The target is a DUF4019 domain-containing protein from Acidobacteriota.

Target sequence: MPAGAQTVLDASIEDIDAGRYEKLYQEAADEWRQSATLEQSETTLRTLHEKLGSVRVRDFETAREEQTSTAPIPGHSLIVIYQTSFERGRGMETFTLVEHGGRWYLARYFVSSTALK

Starting minibinder sequence: SKLIIYVDPIFSFPLTPAELKEILSNAVLFYKYIFKLDDDVEFELESIEQDSDDVFTFKYSNNITVKIYKEENGLEIEIDDEN

This is the structural model for those sequences.
């Protein structure tokens, strides 16, 4: 994984784990801010934490590189997936990073879990 | 056996084909994780059906069916393994 992408991924993980959702949002890719408001993003992330609890273990699963010309995230992307144990259940976290102008940004984050009902 | 997964969306609605493909890939990986299958086990997608504006059904060669339900605050994914 490119060093710049690893740095952004690590910072994003720290912000999510610390509940720094506005910082995460303001540093995210334009694609994220075009698809959701700060309020929507904070509500979603806060609800995730309320339902799942804190992360106990985050185990890297896979990463794949993509190049696309179409929406919603055109360009050079990395999709990184973790198998994550939360206090209240197991899930998978998916991070999408996009490269713009030689810099990396978090463009999407979502969680899949049996505990999110 | 049946596995129900929920996905919180930071997605615009309606979902794009790219978003559906990503979500489907995630669901298959999660299924493998839960049932402790080898990473190299592959499921061949045999059919895709849009049952309604909000429901999609994906059938795989190994008798696994994945249904994706679009809901107000996210997605519900039902994986049914009939083996």
């Amino acid at each position: 994984m490119p060093a710049g992408a690893q740095t952004v991924l690590d910072a994003s993980i720290e912000d999510i784990d610390a509940g720094r959702y506005e910082k995460l949002y303001q540093e995210a890719a334009d694609e994220w801010r075009q698809s959701a408001t700060l309020e929507q993003s904070e509500t979603t992330l806060r609800t995730l934490h309320e339902k799942l609890g804190s992360v106990r273990v985050r185990d890297f699963e896979t990463a794949r590189e993509e190049q696309t010309s179409t929406a919603p995230i055109p360009g050079h992307s990395l999709i990184v997936i973790y198998q994550t144990s939360f206090e209240r259940g197991r899930g998978m976290e998916t991070f999408t990073l996009v490269e713009h102008g030689g810099r990396w940004y978090l463009a999407r984050y979502f969680v899949s879990s049996t505990a999110l009902k | 056996s049946k596995l129900i997964i929920y996905v919180d969306p930071i997605f615009s609605f309606p979902l794009t084909p790219a978003e559906l493909k990503e979500i489907l890939s995630n669901a298959v990986l999660f299924y493998k994780y839960i049932f402790k299958l080898d990473d190299d086990v592959e499921f061949e997608l045999e059919s895709i059906e849009q049952d309604s504006d909000d429901v999609f059904t994906f059938k795989y060669s190994n008798n696994i069916t994945v249904k994706i339900y679009k809901e107000e605050n996210g997605l519900e994914i039902e994986i049914d393994d009939e083996n």

All structures and outcomes described here are computational predictions, and none has been tested experimentally.

In the first trial, the E19V, N26L and L29R variant is predicted to bind about as well as the starting design. All three substitutions lie in the binder's first helix. V19 gives up a salt bridge to target R108 and L26 loses hydrogen bonds to target T94 and S112, while R29 gains a salt bridge to target E61. These changes may offset one another, and the starting design remains the current lead.

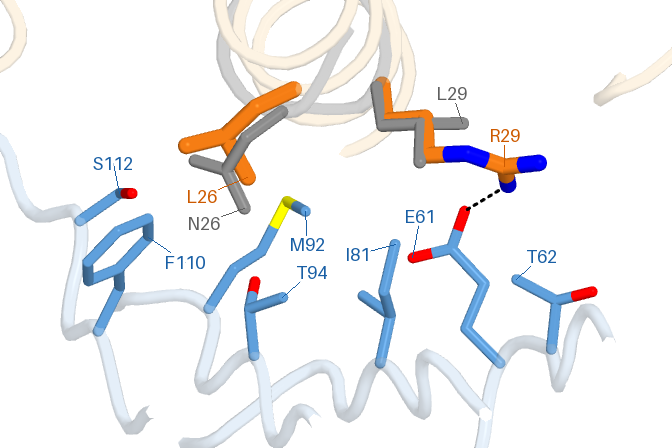
N26L and L29R near target E61, M92 and T94, with old side chains in gray, new ones in orange and target residues in blue. Each close-up shows one of several predicted models, with close polar atoms joined by dashes; the discussion ignores those that don't recur across predictions.

The binder bearing V7L, F11V and L29W is predicted to underperform the current lead. Originally, V7 in the first strand and F11 in the following loop both rest against target F110, and L29 meets target M92. The variant cannot be placed reliably on the target, so its contacts offer no explanation.

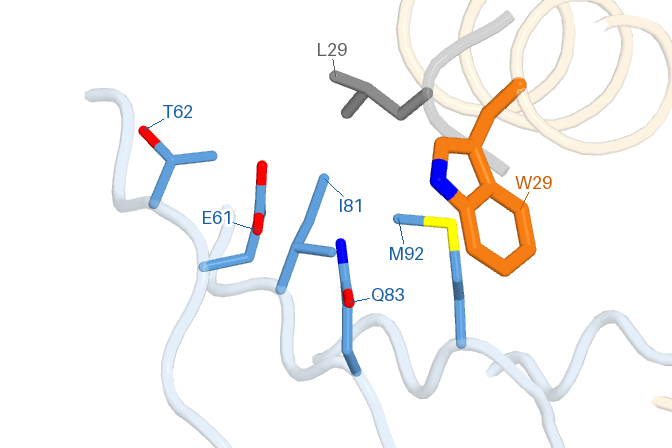
L29W with target E61, I81, Q83 and M92.

When E22R, F30R and I34V are modeled in the helix, the complex is strongly destabilized. The substitutions remove an acid paired with target R108 and an aromatic ring lying across target R90, G91, M92 and S113. Repulsion between the new arginines and those of the target is plausible, but no dependable pose emerges to support it.

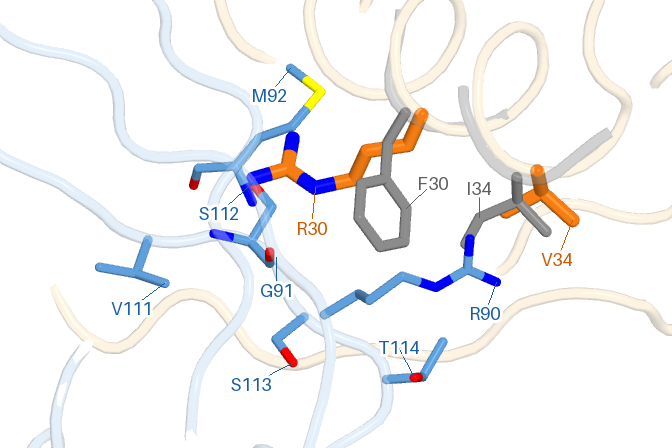
F30R and I34V, laid onto the earlier pose, near target R90, M92 and S113.

Together, V7T and I10V are a predicted gain for binding. T7 keeps the strand's contacts with target F110 and S112 and adds a hydrogen bond to the latter, as suits a valine-sized residue with a hydroxyl. In the loop, V10 stays against target W32, trades target T44 for S41 and L45, and forms a backbone hydrogen bond with target Y109. Both substitutions are carried forward.

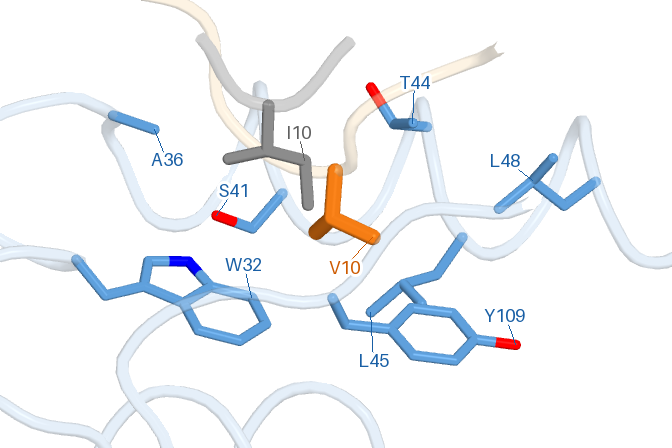
I10V among target W32, S41, L45 and Y109.

With D8Y and S25E in place, the target is predicted to be engaged better than by the current lead. On the strand, Y8 preserves the contacts with target L48 and L116 and the backbone bond to target V111. On the helix, E25 reaches target I81 and forms a salt bridge with target R64, where serine had no lasting contact. That charge pair is a likely contributor, and both substitutions are kept.

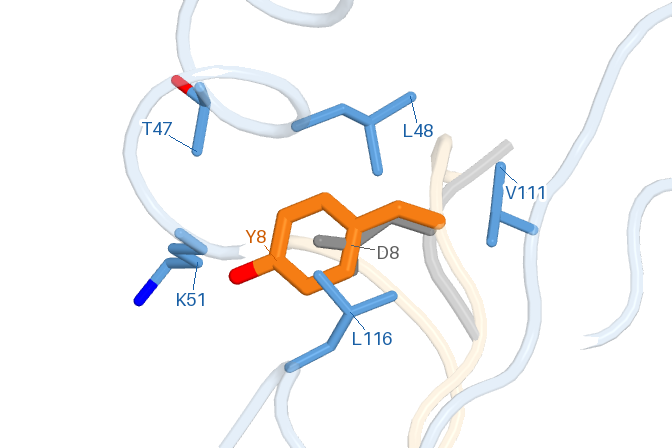
D8Y with target L48, V111 and L116.

With Y8L and A27S, the modeled complex seems more loosely bound. Binder position 27 has no regular partner in either design. L8 moves to the patch around target W32 and bonds to the backbone of target Y109, while binder I4 replaces Y6 opposite target S113. The strand appears to slip by two residues, which may explain the loss.

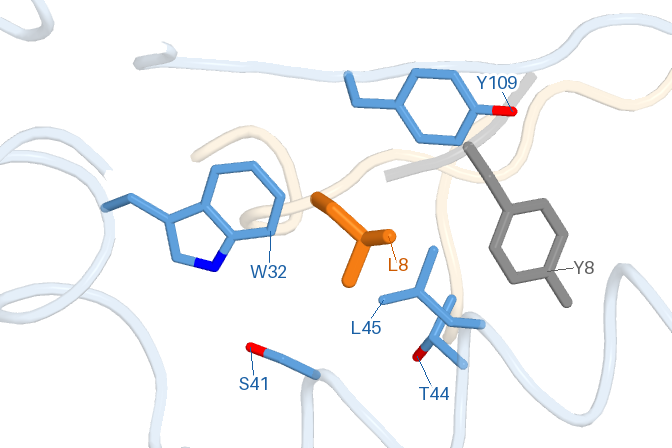
Y8L near target W32, L45 and Y109, with the old binder laid onto the new pose.

The F11L and N26L variant is predicted to bind the target worse. L11 loses the ring's contacts with target R108 and F110. L26 finds nonpolar partners but cannot reproduce the amide's hydrogen bonds to target M92, T94 and S112. The pose shifts again, and either substitution could be responsible.

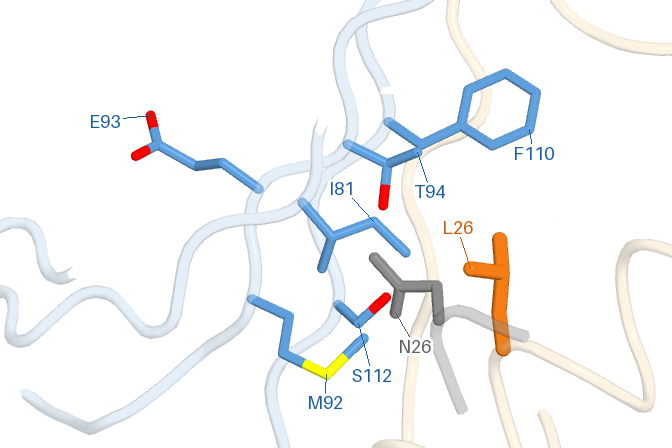
N26L with target I81, M92, T94 and S112.

The binder bearing F13W, E19L and D39K is predicted to outperform the current lead, and replaces it. Loop position 13 stays off the interface, and L19 lies against target R108 without the former salt bridge. In another loop, K39 replaces an acid close to target E61 and hydrogen bonds to that residue's backbone. Relief of charge repulsion may help, although it is not tested alone.

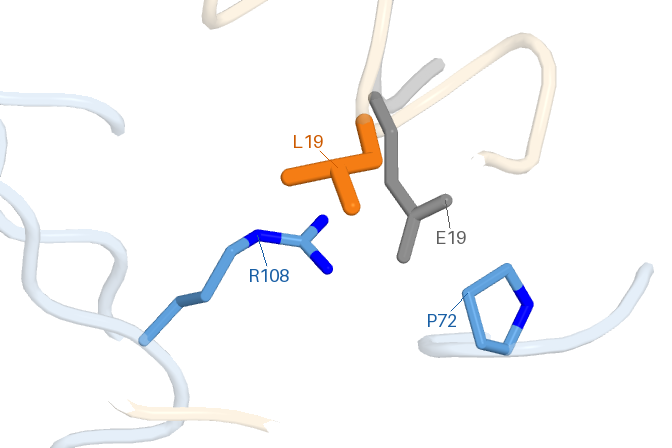
E19L beside target P72 and R108.

When Y8D and N26S are modeled, the stability of the complex is essentially unaffected, and neither is adopted. D8 only grazes the target, whereas Y8 contacted target T47, L48, K51 and L116. Of the hydrogen bonds at binder position 26, serine retains the one to target S112. A new salt bridge between binder K39 and target E61 may partly compensate.

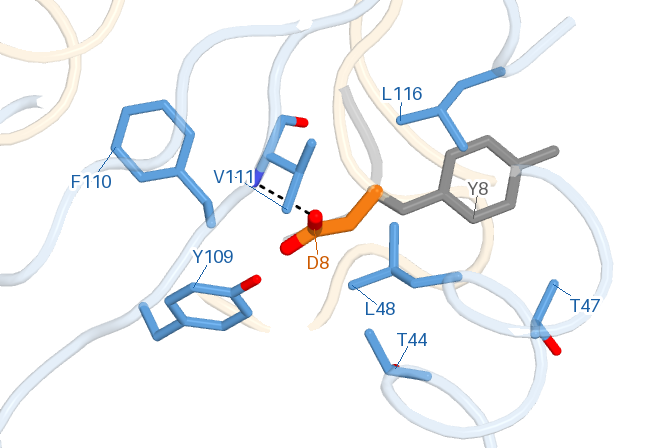
Y8D with target T44, L48, V111 and L116.

L19M is a large predicted loss for binding. Methionine merely brushes target R108, binder T16 leaves target P72, and binder K21 loses its salt bridge to target E66. Branched leucine may seat this end of the helix better, but these contacts do not fully explain so large an effect, since the earlier V19 variant tolerated having no contact here.

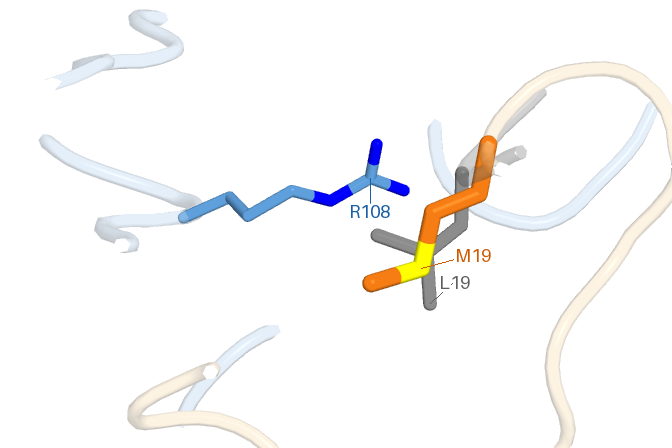
L19M beside target R108.

With V10P and Y33E in place, predicted engagement of the target is far worse than by the current lead. Proline, which has no amide hydrogen to donate, loses the backbone bond to target Y109 and leaves the patch around target W32 and L45. On the helix, E33 keeps target Q83 but loses the ring's contacts with target R90 and M92. Lost packing at either site could account for the result.

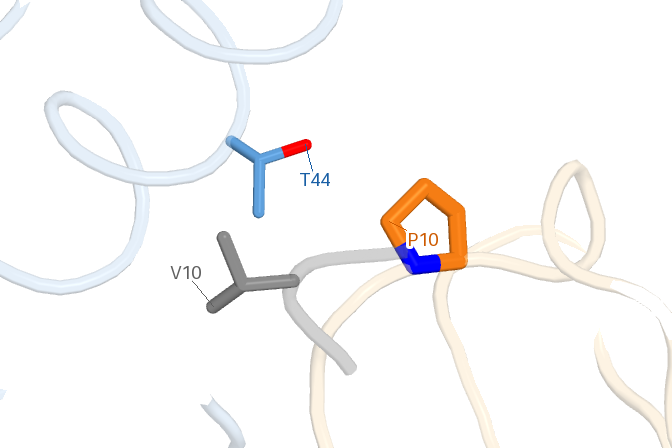
V10P near target T44, with the old binder laid onto the new pose.

With E25R, the complex is expected to be more loosely bound. The salt bridge to target R64 gives way to two neighboring positive charges, and contact with target I81 disappears. Because this substitution is made alone, it supports a preference for an acid over a base at this point on the helix.

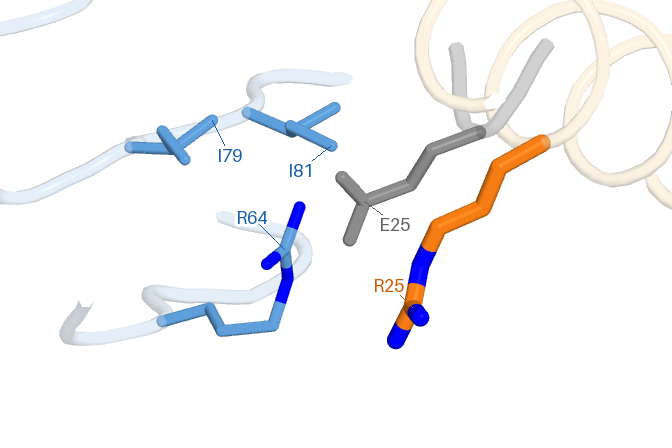
E25R with target R64, I79 and I81.

The V10I variant is predicted to bind the target better and becomes the current lead. The restored isoleucine touches target W32, S41, T44 and L45, as valine did, but lacks the backbone bond to target Y109. Its extra carbon may fill this partly hydrophobic patch more completely. The result also suggests that V7T drove the earlier joint improvement, although the surrounding sequence has since changed.

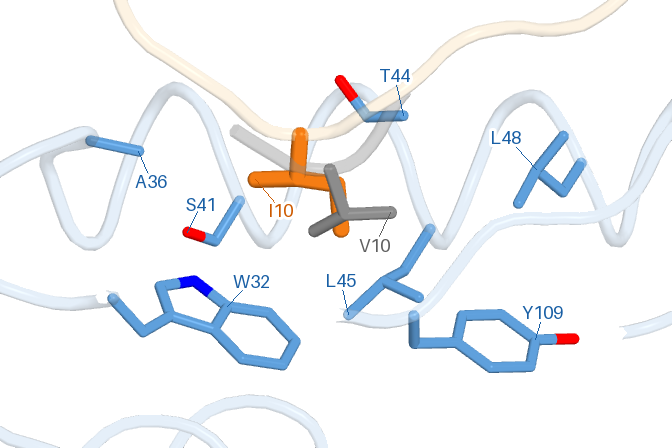
V10I among target W32, S41, T44 and L45.

The binder bearing Y8A, I10S and Y33F is predicted to fall far short of the current lead. A8 abandons target T47, L48 and K51 for target W32 and Y109, while S10 makes no persistent contact. F33 keeps target R90 but loses target Q83 and M92. Shrinking two large side chains probably costs packing, though the missing hydroxyl at binder position 33 may also matter.

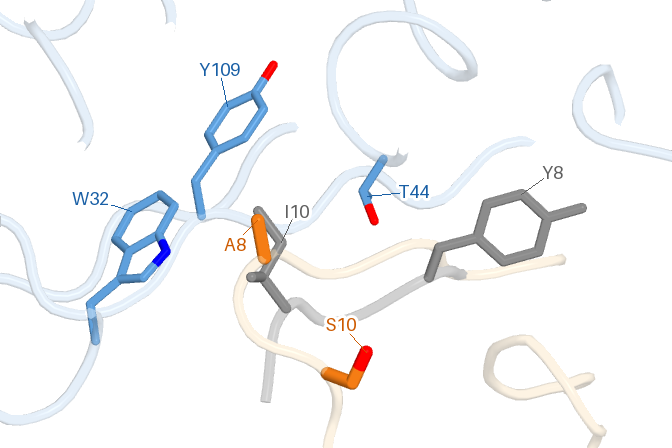
Y8A and I10S near target W32, T44 and Y109, with the old binder laid onto the new pose.

When I5V, E22D and F43Y are modeled, the complex is stabilized, and all three are retained. V5 keeps the strand's contacts with target S112 and S113, and loop position 43 remains off the interface. The shorter D22 leaves target I79, T96 and F110 and switches its salt bridge from target R108 to R64, while binder S12 gains a hydrogen bond to target R108. This exchange of polar partners may be favorable, but no substitution can be credited individually.

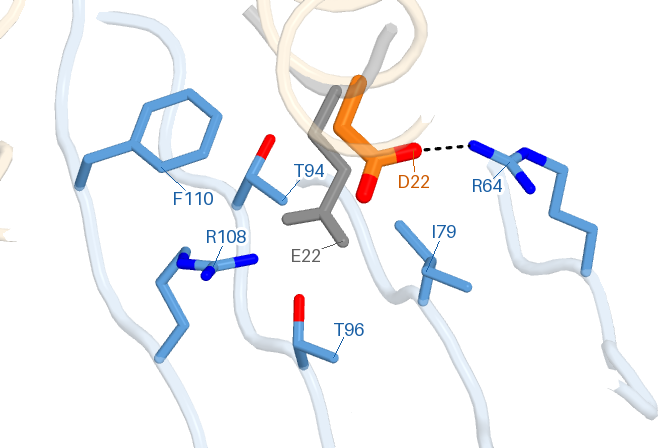
E22D with target R64, T96, R108 and F110.

The combination of Y8L and I10P is a large predicted loss for binding. L8 again moves its backbone bond from target V111 to Y109. P10 only skims target S35 and A36, whereas I10 in the current lead rests on target F110. The recurring slip suggests that leucine at binder position 8 encourages a less favorable strand register.

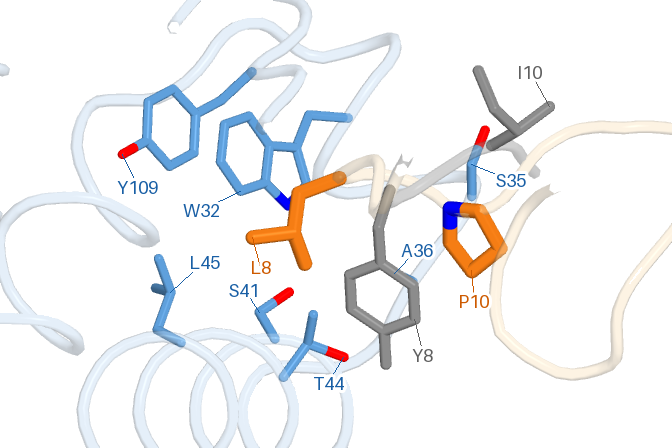
Y8L and I10P near target W32, S35, A36 and Y109, with the old binder laid onto the new pose.

With A18S and N26S in the helix, the target is predicted to be engaged less well than by the current lead. S18 adds only a glancing contact with target E66, and S26 keeps the hydrogen bond to target S112 but loses those to target M92 and T94. The thinner network may contribute, but N26S was tolerated alongside Y8D, so any cost appears to depend on context.

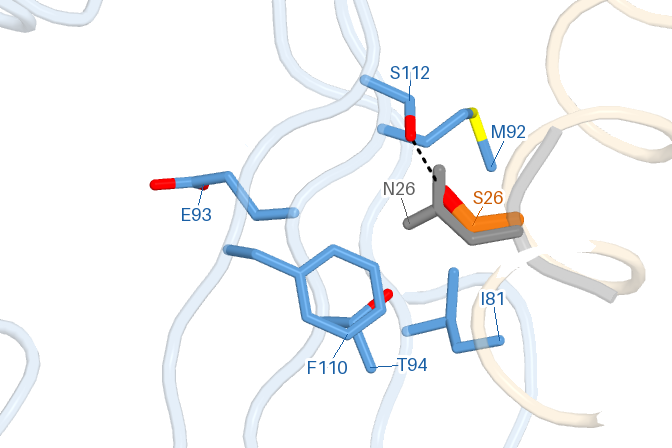
N26S with target M92, T94, F110 and S112.

The best design overall carries I5V, V7T, D8Y, F13W, E19L, E22D, S25E, D39K and F43Y. It is predicted to bind far better than the starting design, and its interface is modeled with confidence.

Final sequence: SKLIVYTYPIFSWPLTPALLKDILENAVLFYKYIFKLDKDVEYELESIEQDSDDVFTFKYSNNITVKIYKEENGLEIEIDDEN

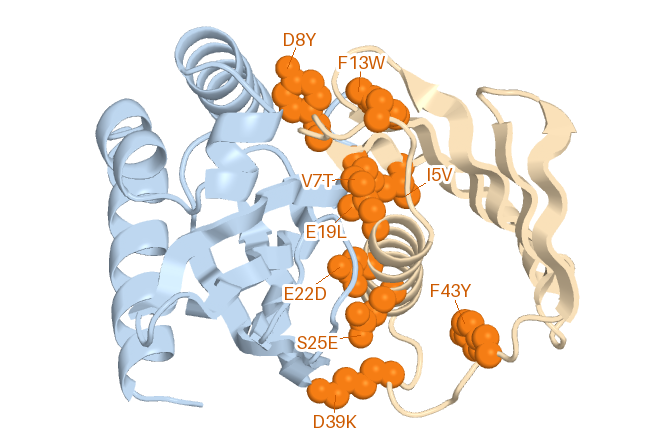
The whole final complex, with the target in pale blue, the binder in pale orange and the side chains that differ from the start as orange spheres.

The predictions favor a binder whose first strand pairs, through positions 6 and 8, with the backbone of target S113 and V111. A small hydroxyl-bearing residue suits binder position 7, and isoleucine is preferred to valine at 10. Tyrosine suits position 8, although aspartate is tolerated in one combination. Along the binder's helix, the favored design has leucine at 19 against target R108, a hydrogen-bonding asparagine at 26, and aromatic rings at 30 and 33 over target R90 and M92. Acids at binder positions 22 and 25 complement target R64, and lysine at 39 complements target E61.

The clearest things to avoid in the binder are methionine at 19 and arginine at 25, each modeled alone. From combined substitutions, and so with less certainty, the predictions also disfavor leucine or alanine at 8, proline or serine at 10, and the loss of the aromatic rings at 11, 30 and 33.